# Interface changes in a minibinder against Bacillota ACR (COG1399)

The binder covers a largely hydrophobic surface of ACR, a COG1399 protein from Bacillota, formed mainly by helices and loops and bordered by charged side chains. The starting design is a 68-residue minibinder with two helices joined by a loop. All structures and outcomes described here are computational predictions for the interface, not measurements.

Target sequence: MLVHLSDIVSQEGKCLKTEIPLALETIVAVGDTYKVVEQKPLQLMIVNTGDKVLELKGRTDVVVRIPCSRCLEAVDWKFSLEIERKLDMKQSEEDRIKNLDESDYITGMDLDGDRLVCDEILIQWPLKVLCKEDCKGICSKCGQNLNHGECDCEKGSLDPRMAAISDIFSKFKEV

Starting binder sequence: NSPASRRRERRRMALIKEFERMKIAASMAVDVLRNGPGPNTRGILMALSEYTFQVELLQLKIDLLERQ

A model of the two together, with the target as the first chain:
Amino acid sequence: MLVHLSDIVSQEGKCLKTEIPLALETIVAVGDTYKVVEQKPLQLMIVNTGDKVLELKGRTDVVVRIPCSRCLEAVDWKFSLEIERKLDMKQSEEDRIKNLDESDYITGMDLDGDRLVCDEILIQWPLKVLCKEDCKGICSKCGQNLNHGECDCEKGSLDPRMAAISDIFSKFKEV
Amino acid sequence: NSPASRRRERRRMALIKEFERMKIAASMAVDVLRNGPGPNTRGILMALSEYTFQVELLQLKIDLLERQ
């Protein structure tokens, strides 16, 4: 759904509050496509602060089905989104149009609610999704989901370099 | 220069640091695989696939934050 910005841009000090239905069916992230299983309307507030700057605040919840990073079973991951953006309209009309056209969610004087929410979902997309905190994952040899039972495969010895690599990567969980 | 803007910039810089460290770890995994097959080759390939996804996701987040 589109929000037309022409009126609010010209009305210094004004606030526009609106509710925009979302029409997200899928999210494309890192070359894969994920199903949106639930989405609430976007509650959007736009304020003209008087310096040709628009402040956007948005709020919505979107649930996306993402496979567990370890066992691949589907997880309905909830994104509780609070969106804040600042649009600078102070440049010449040509520069303003160029800057607005370069935004993923702005085309001309129209704001695309679906694109705005999609961008925020991607910014907040988890590096790792687990079905449960202590997920056992799958066997690297036979593919058995170890949460459902043990397999007969021998556990191989670890390559010493994998410990160093894993140590480096474990620090990224806290980002 | 709002507090929210400063938090976004700190977030972006933190993501850049994670991205660079992740690239190093992915490079080390490739180097291990270049030494030939071993008892943990399948496990290393699975880990490399996960690291590659995380690197690409971090780059995407950085790109999106730069466009705000």

Each candidate carries changes to the binder and is compared with the parent sequence, the best design up to that point.

## The helical faces and the connecting loop

For Y51L, the predicted binding verdict is strongly unfavorable. Binder Y51, in the second helix, rests against target I165 and F169, whereas the leucine candidate cannot be placed reliably on the target. Leucine is hydrophobic but shorter and lacks the ring and hydroxyl, which suggests that hydrophobicity alone is insufficient here. The starting design remains the parent sequence.

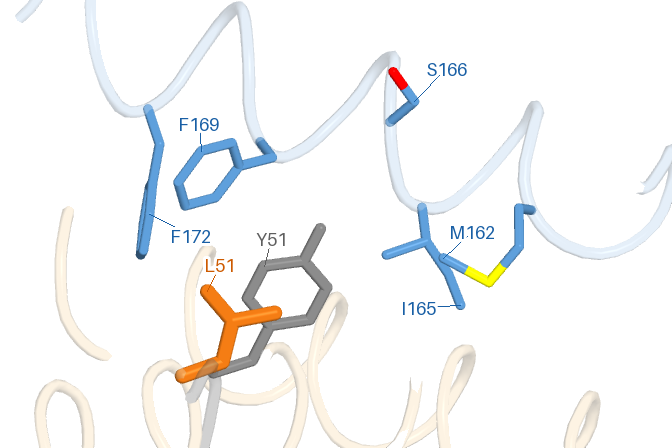
Y51L is shown near target I165, F169 and F172, with the old side chain in gray, the new one in orange and target residues in blue. Dashes in these pictures mark polar contacts in a single prediction; a bond that most other predictions lack is treated as absent in the text.

Relative to the parent sequence, M22Y+G43N+E56F sharply lowers predicted affinity. Binder M22 in the first helix lies against target F169 and F172; in the second helix, G43 grazes target S140 and E56 meets target V30. No dependable complex emerges for the candidate, which is dropped. Every change adds bulk, so crowding is plausible, but none can be singled out.

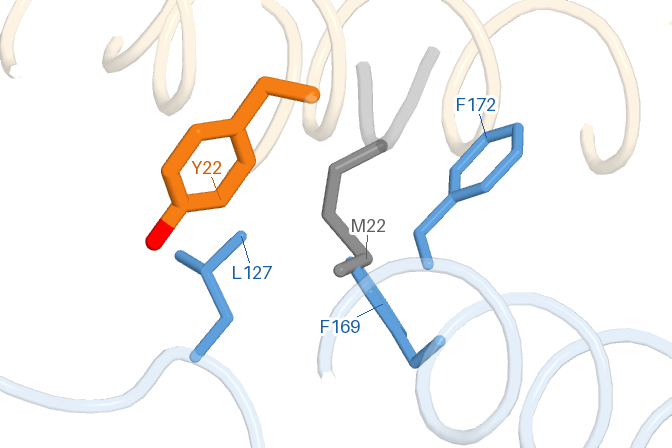
M22Y is shown with target L127, F169 and F172.

The next candidate, R21G+V32F+E56V, is modelled as a much looser binder than the parent sequence. Binder R21, V32 and E56 originally contact target F172, R161 and V30, respectively, and the altered binder has no well-defined placement. Glycine may destabilize the first helix, and phenylalanine may not fit where valine did. The changes are discarded.

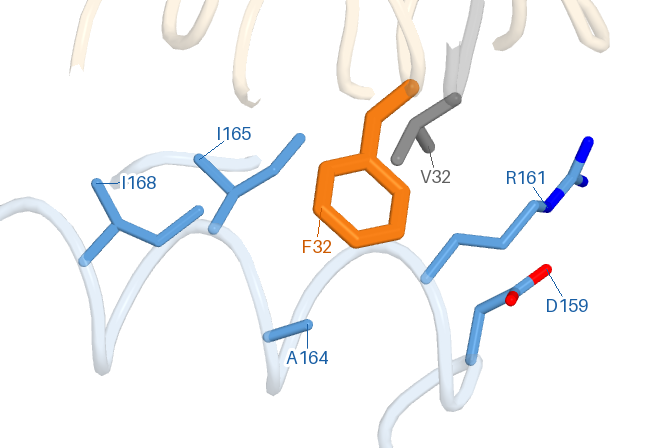
V32F is shown with target R161, A164, I165 and I168.

The K61I+R67I candidate is expected to bind far less strongly and is set aside. Near the end of the second helix, binder K61 hydrogen-bonds to the backbone of target I123 and W125, while binder R67 forms a salt bridge with target D104. Isoleucine can supply neither interaction, which may explain why the candidate's position on the target becomes uncertain, although the two losses are not separated.

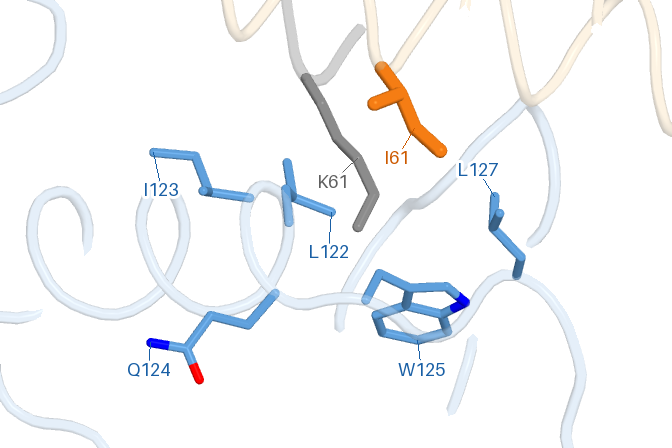
K61I, laid onto the earlier design's pose, is shown with target L122, I123 and W125.

The set V32I+N40Y+Y51L is predicted to underperform the parent sequence by a wide margin. Before the changes, binder V32 contacts target R161, and N40 in the binder's loop hydrogen-bonds to the backbone of target S157 and lies against L158. The candidate yields no trustworthy complex and is not kept. Y51L, facing target I165 and F169, has a similar effect alone, so little can be learned about its companions.

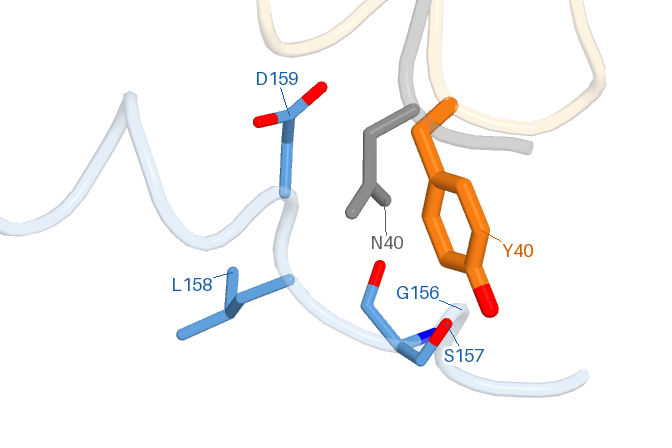
N40Y, laid onto the earlier design's pose, is shown with target S157, L158 and D159.

## Around the target's C-terminal region

For A26V, the computed binding verdict is favorable. This first-helix position only brushes target F169, with either side chain. Elsewhere, binder A29 gains contact with target M162, and binder K61 gains a salt bridge with target E174. The larger side chain may therefore act indirectly, by adjusting how the helices sit. A26V enters the parent sequence.

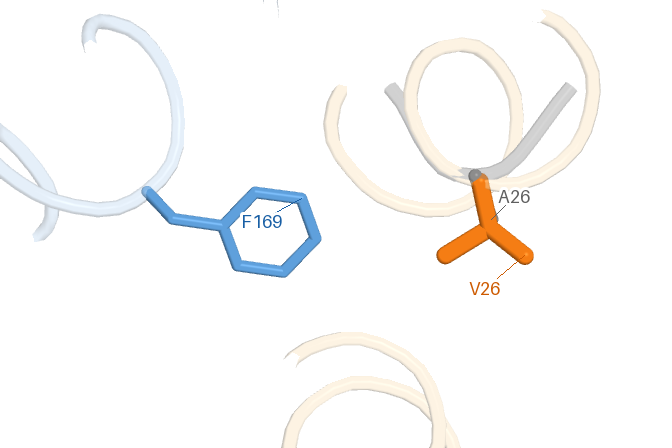
A26V is shown with target F169.

Against this new baseline, M28L lowers predicted affinity and is not retained. Both side chains reach target I165 from the first helix, but binder A29 loses target M162 and binder K61 loses its salt bridge to target E174. Branched leucine may seat the helix differently from the more flexible methionine.

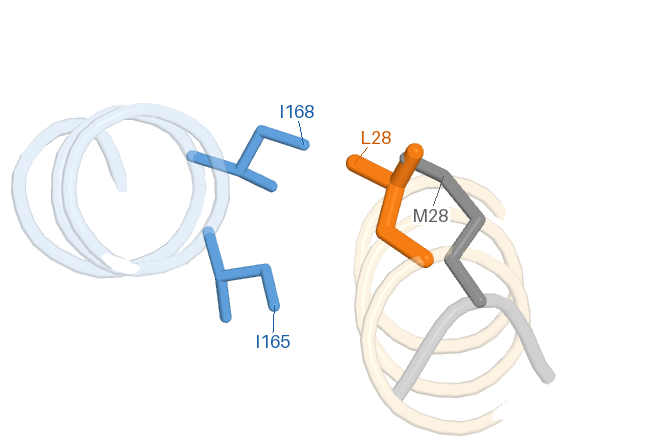
M28L is shown with target I165 and I168.

With N40D+Q54K+L58I, the modelled result is a looser binder than the parent sequence. Binder D40 forms a salt bridge with target K141 and a hydrogen bond to the backbone of target D159, but also sits near that residue's negative charge. Binder positions 54 and 58 keep target L127 while losing F169 and F172, respectively. The contacts that arrived with A26V also disappear. These costs appear to outweigh the gains, including new packing on target I168 and W125, and the parent sequence stands.

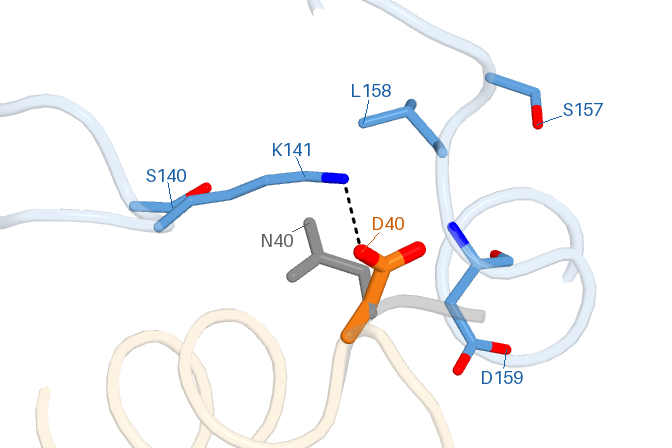
N40D is shown with target K141, S157 and D159.

## The binder's N-terminal end and second helix

The S5D+A14S candidate is predicted to bind more strongly. Binder position 5, previously without a stable partner, now lightly touches target K86, while position 14, also in the first helix, gives up contact with target V175. Attraction between aspartate and lysine is a possible contributor, but such sparse contacts do not establish a cause. Both changes are carried forward.

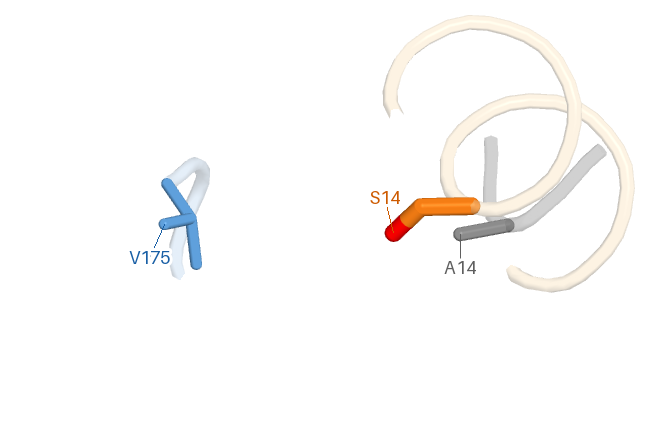
A14S is shown with target V175.

Compared with the updated parent sequence, M28Y+K61F+L64Y greatly lowers computed affinity. In the parent, binder M28 contacts target I165, binder L64 nestles against target L122 and I123, and binder K61 bonds to the target backbone and pairs with target E174. With aromatic rings at these sites, no convincing bound arrangement is found. Crowding and loss of the lysine's amino group are both plausible causes, and the set is rejected.

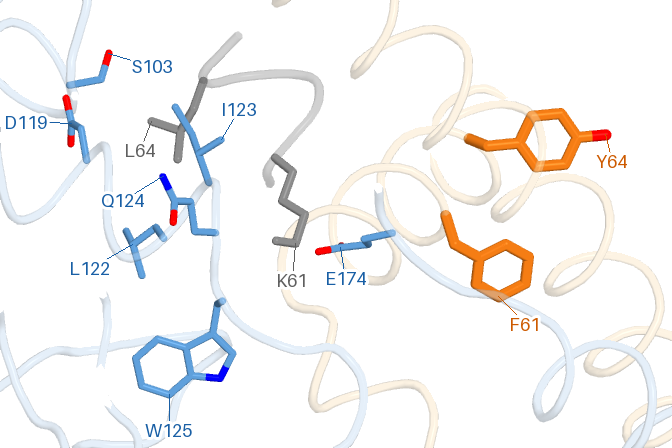
K61F+L64Y, laid onto the earlier design's pose, is shown with target L122, I123, W125 and E174.

The candidate E20K+N40T+F53W is modelled as a far tighter binder than the parent sequence. In the second helix, W53 preserves the packing of phenylalanine against target V30 and adds a hydrogen bond to target D32, as the indole NH allows. Binder position 20 has no persistent contact before or after, and T40 loses a marginal approach to target S157 and L158.

Elsewhere, binder D5 settles against target K86 and binder R8 against target E84 and R85, while the first helix sheds some contacts with target I168, F169 and F172. Tryptophan offers the most direct explanation, but it is not tested alone. All three changes join the parent sequence.

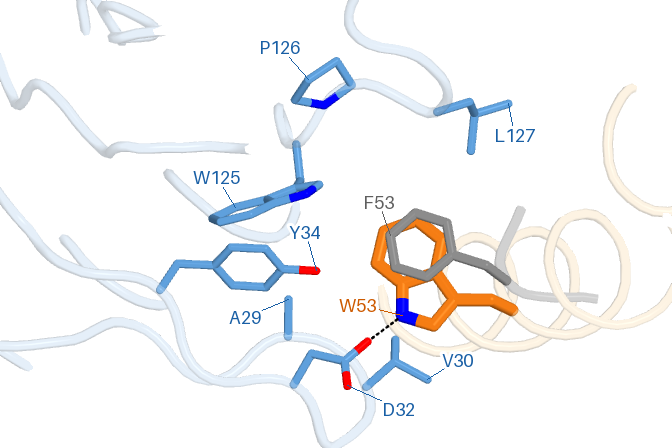
F53W is shown with target V30, D32, Y34 and W125.

For D5K+W53I, the predicted verdict on binding is unfavorable. Binder D5 forms a salt bridge with target K86 in the parent, and lysine replaces this with neighboring positive charges. Binder I53 still meets target V30 but cannot hydrogen-bond to D32, and binder R8 loses target R85. Either lost polar interaction could contribute, and the binder keeps D5 and W53.

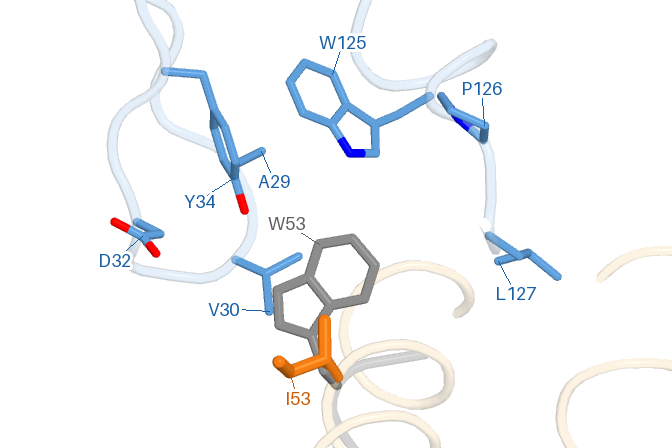
W53I is shown with target V30, D32, Y34 and W125.

## The loop region and the interface rim

With the parent sequence as baseline, D5S+G36S+P37E leaves predicted affinity about the same. Binder S5 gives up the salt bridge to target K86, which instead hydrogen-bonds to binder N1. In the binder's loop, S36 makes fuller contact with target R161, while E37, like proline, only skims it. Binder A29 also gains target F169. Gains may offset the loss, and the changes are not adopted.

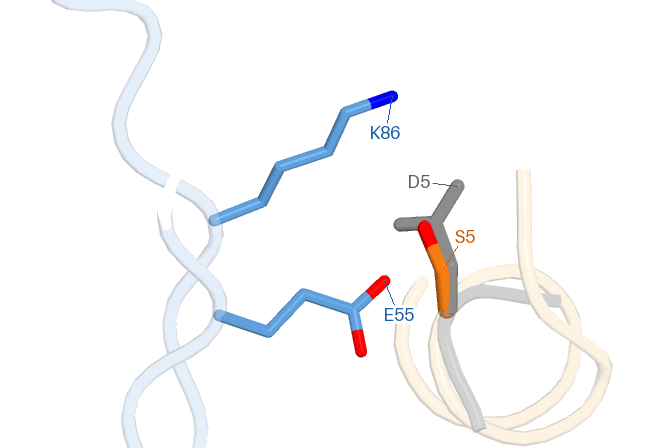
D5S is shown with target E55 and K86.

The R42A+I44P candidate is expected to bind about as strongly as the parent sequence, which is kept. Binder A42 loses the arginine's hydrogen bond to the backbone of target K141, while binder P44 retains target R161 and adds M162. The backbone hydrogen bond to target R161 shifts from binder G38 to L33; binder A47 loses target M162, and binder A29 gains target F169. Proline is probably tolerated because it lies near the start of the second helix.

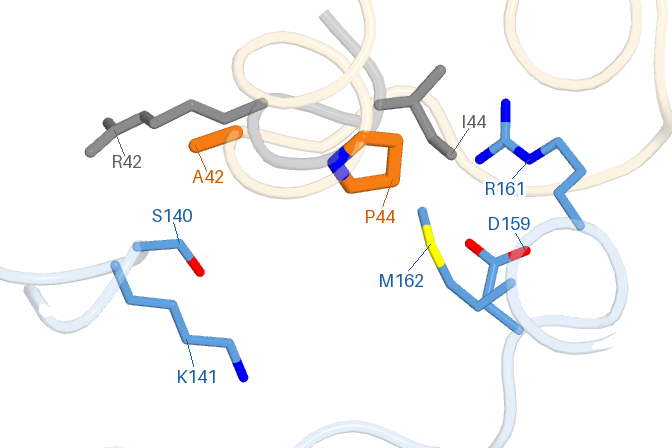
R42A+I44P is shown with target S140, K141, R161 and M162.

The set K17E+I44P roughly matches the parent sequence in predicted binding and is not carried forward. Binder position 17 has no lasting target contact with either charge, and P44 lies against target R161 as isoleucine does. Again, binder L33 replaces G38 in bonding to target R161 and binder A47 loses target M162, suggesting that the shared proline causes this rearrangement.

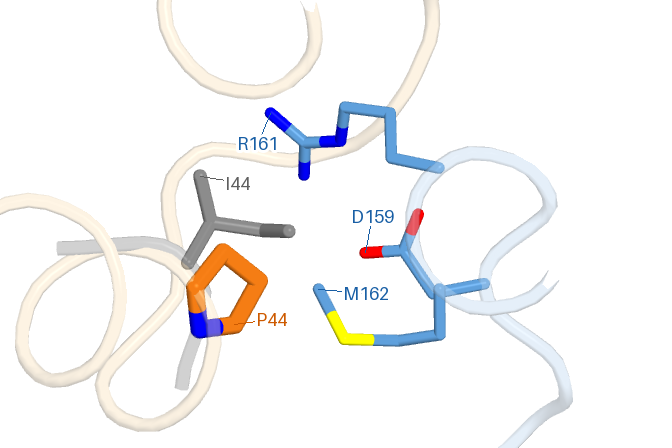
I44P is shown with target D159, R161 and M162.

For D5W+E56M+R67T, the computed binding verdict is strongly unfavorable. In the parent, binder D5 pairs with target K86, binder E56 contacts target V30, and binder R67 forms salt bridges with target E102 and D104. The candidate lacks a reliable placement and is discarded. Threonine cannot match the reach or charge of arginine at that acidic patch, although the other changes may also matter.

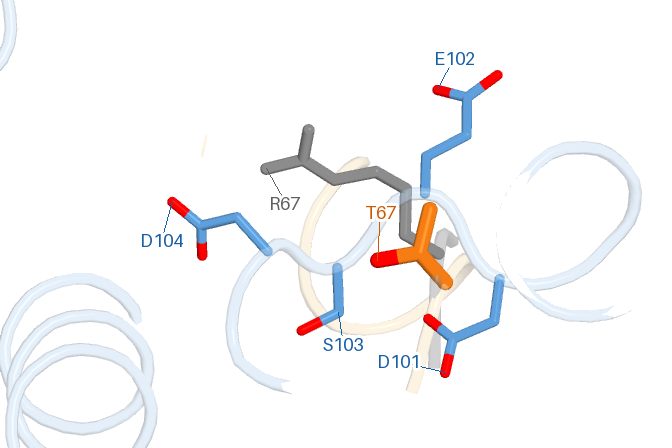
R67T is shown with target E102, S103 and D104.

Relative to the parent sequence, R21L keeps predicted affinity near baseline and is not adopted. Binder R21 hydrogen-bonds to the backbone of target F172 and rests against F172 and V175, whereas leucine hardly reaches F172. Binder I24 and M28 take over contact with target F172 as binder M22 loses it, and binder A29 gains target F169. This repacking may compensate for the missing arginine.

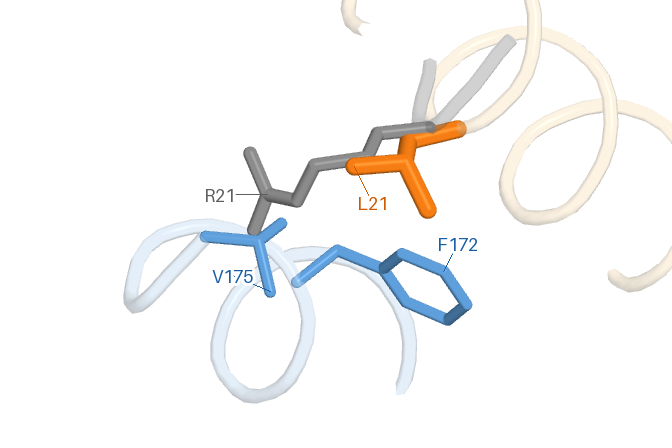
R21L is shown with target F172 and V175.

## The complete interface

The best design carries S5D+A14S+E20K+A26V+N40T+F53W and is predicted to bind far better than the starting design.

Final binder sequence: NSPADRRRERRRMSLIKEFKRMKIAVSMAVDVLRNGPGPTTRGILMALSEYTWQVELLQLKIDLLERQ

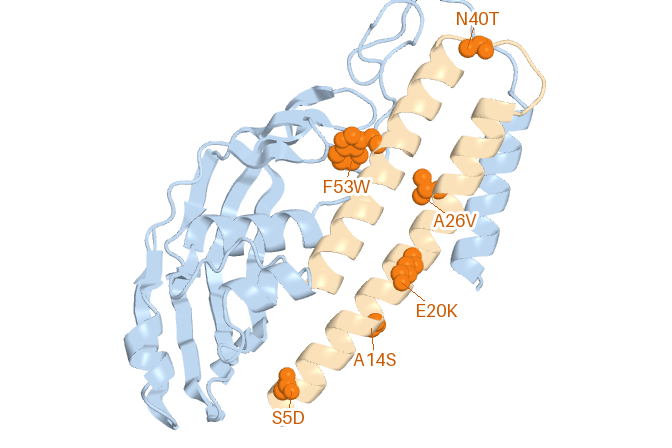
The final complex is shown with the target in pale blue, the binder in pale orange and side chains that differ from the start as orange spheres.

The predictions favor a binder that covers the target's hydrophobic surface with closely fitting side chains. Binder M22, A25, V26, M28, A29, V32 and Y51 face target I165, I168, F169 and F172, while binder L57, L58, L60, L64 and L65 cover target L122, I123, W125 and L127. Single changes support tyrosine over leucine at binder position 51, valine over alanine at 26, and methionine over leucine at 28.

Around this core, combined changes point to complementary polar groups on the binder: tryptophan at 53 for target V30 and D32, lysine at 61 for the target backbone around I123, and arginine at 67 for target E102 and D104. Aspartate at binder position 5 suits target K86, although a candidate with serine there fares about equally. Binder positions 17, 21, 36, 37, 42 and 44 tolerate the replacements tried. The predictions disfavor sets that add aromatic bulk at binder positions 22, 28, 32 or 64, remove the positive side chains at 61 or 67, or place a positive charge beside target K86.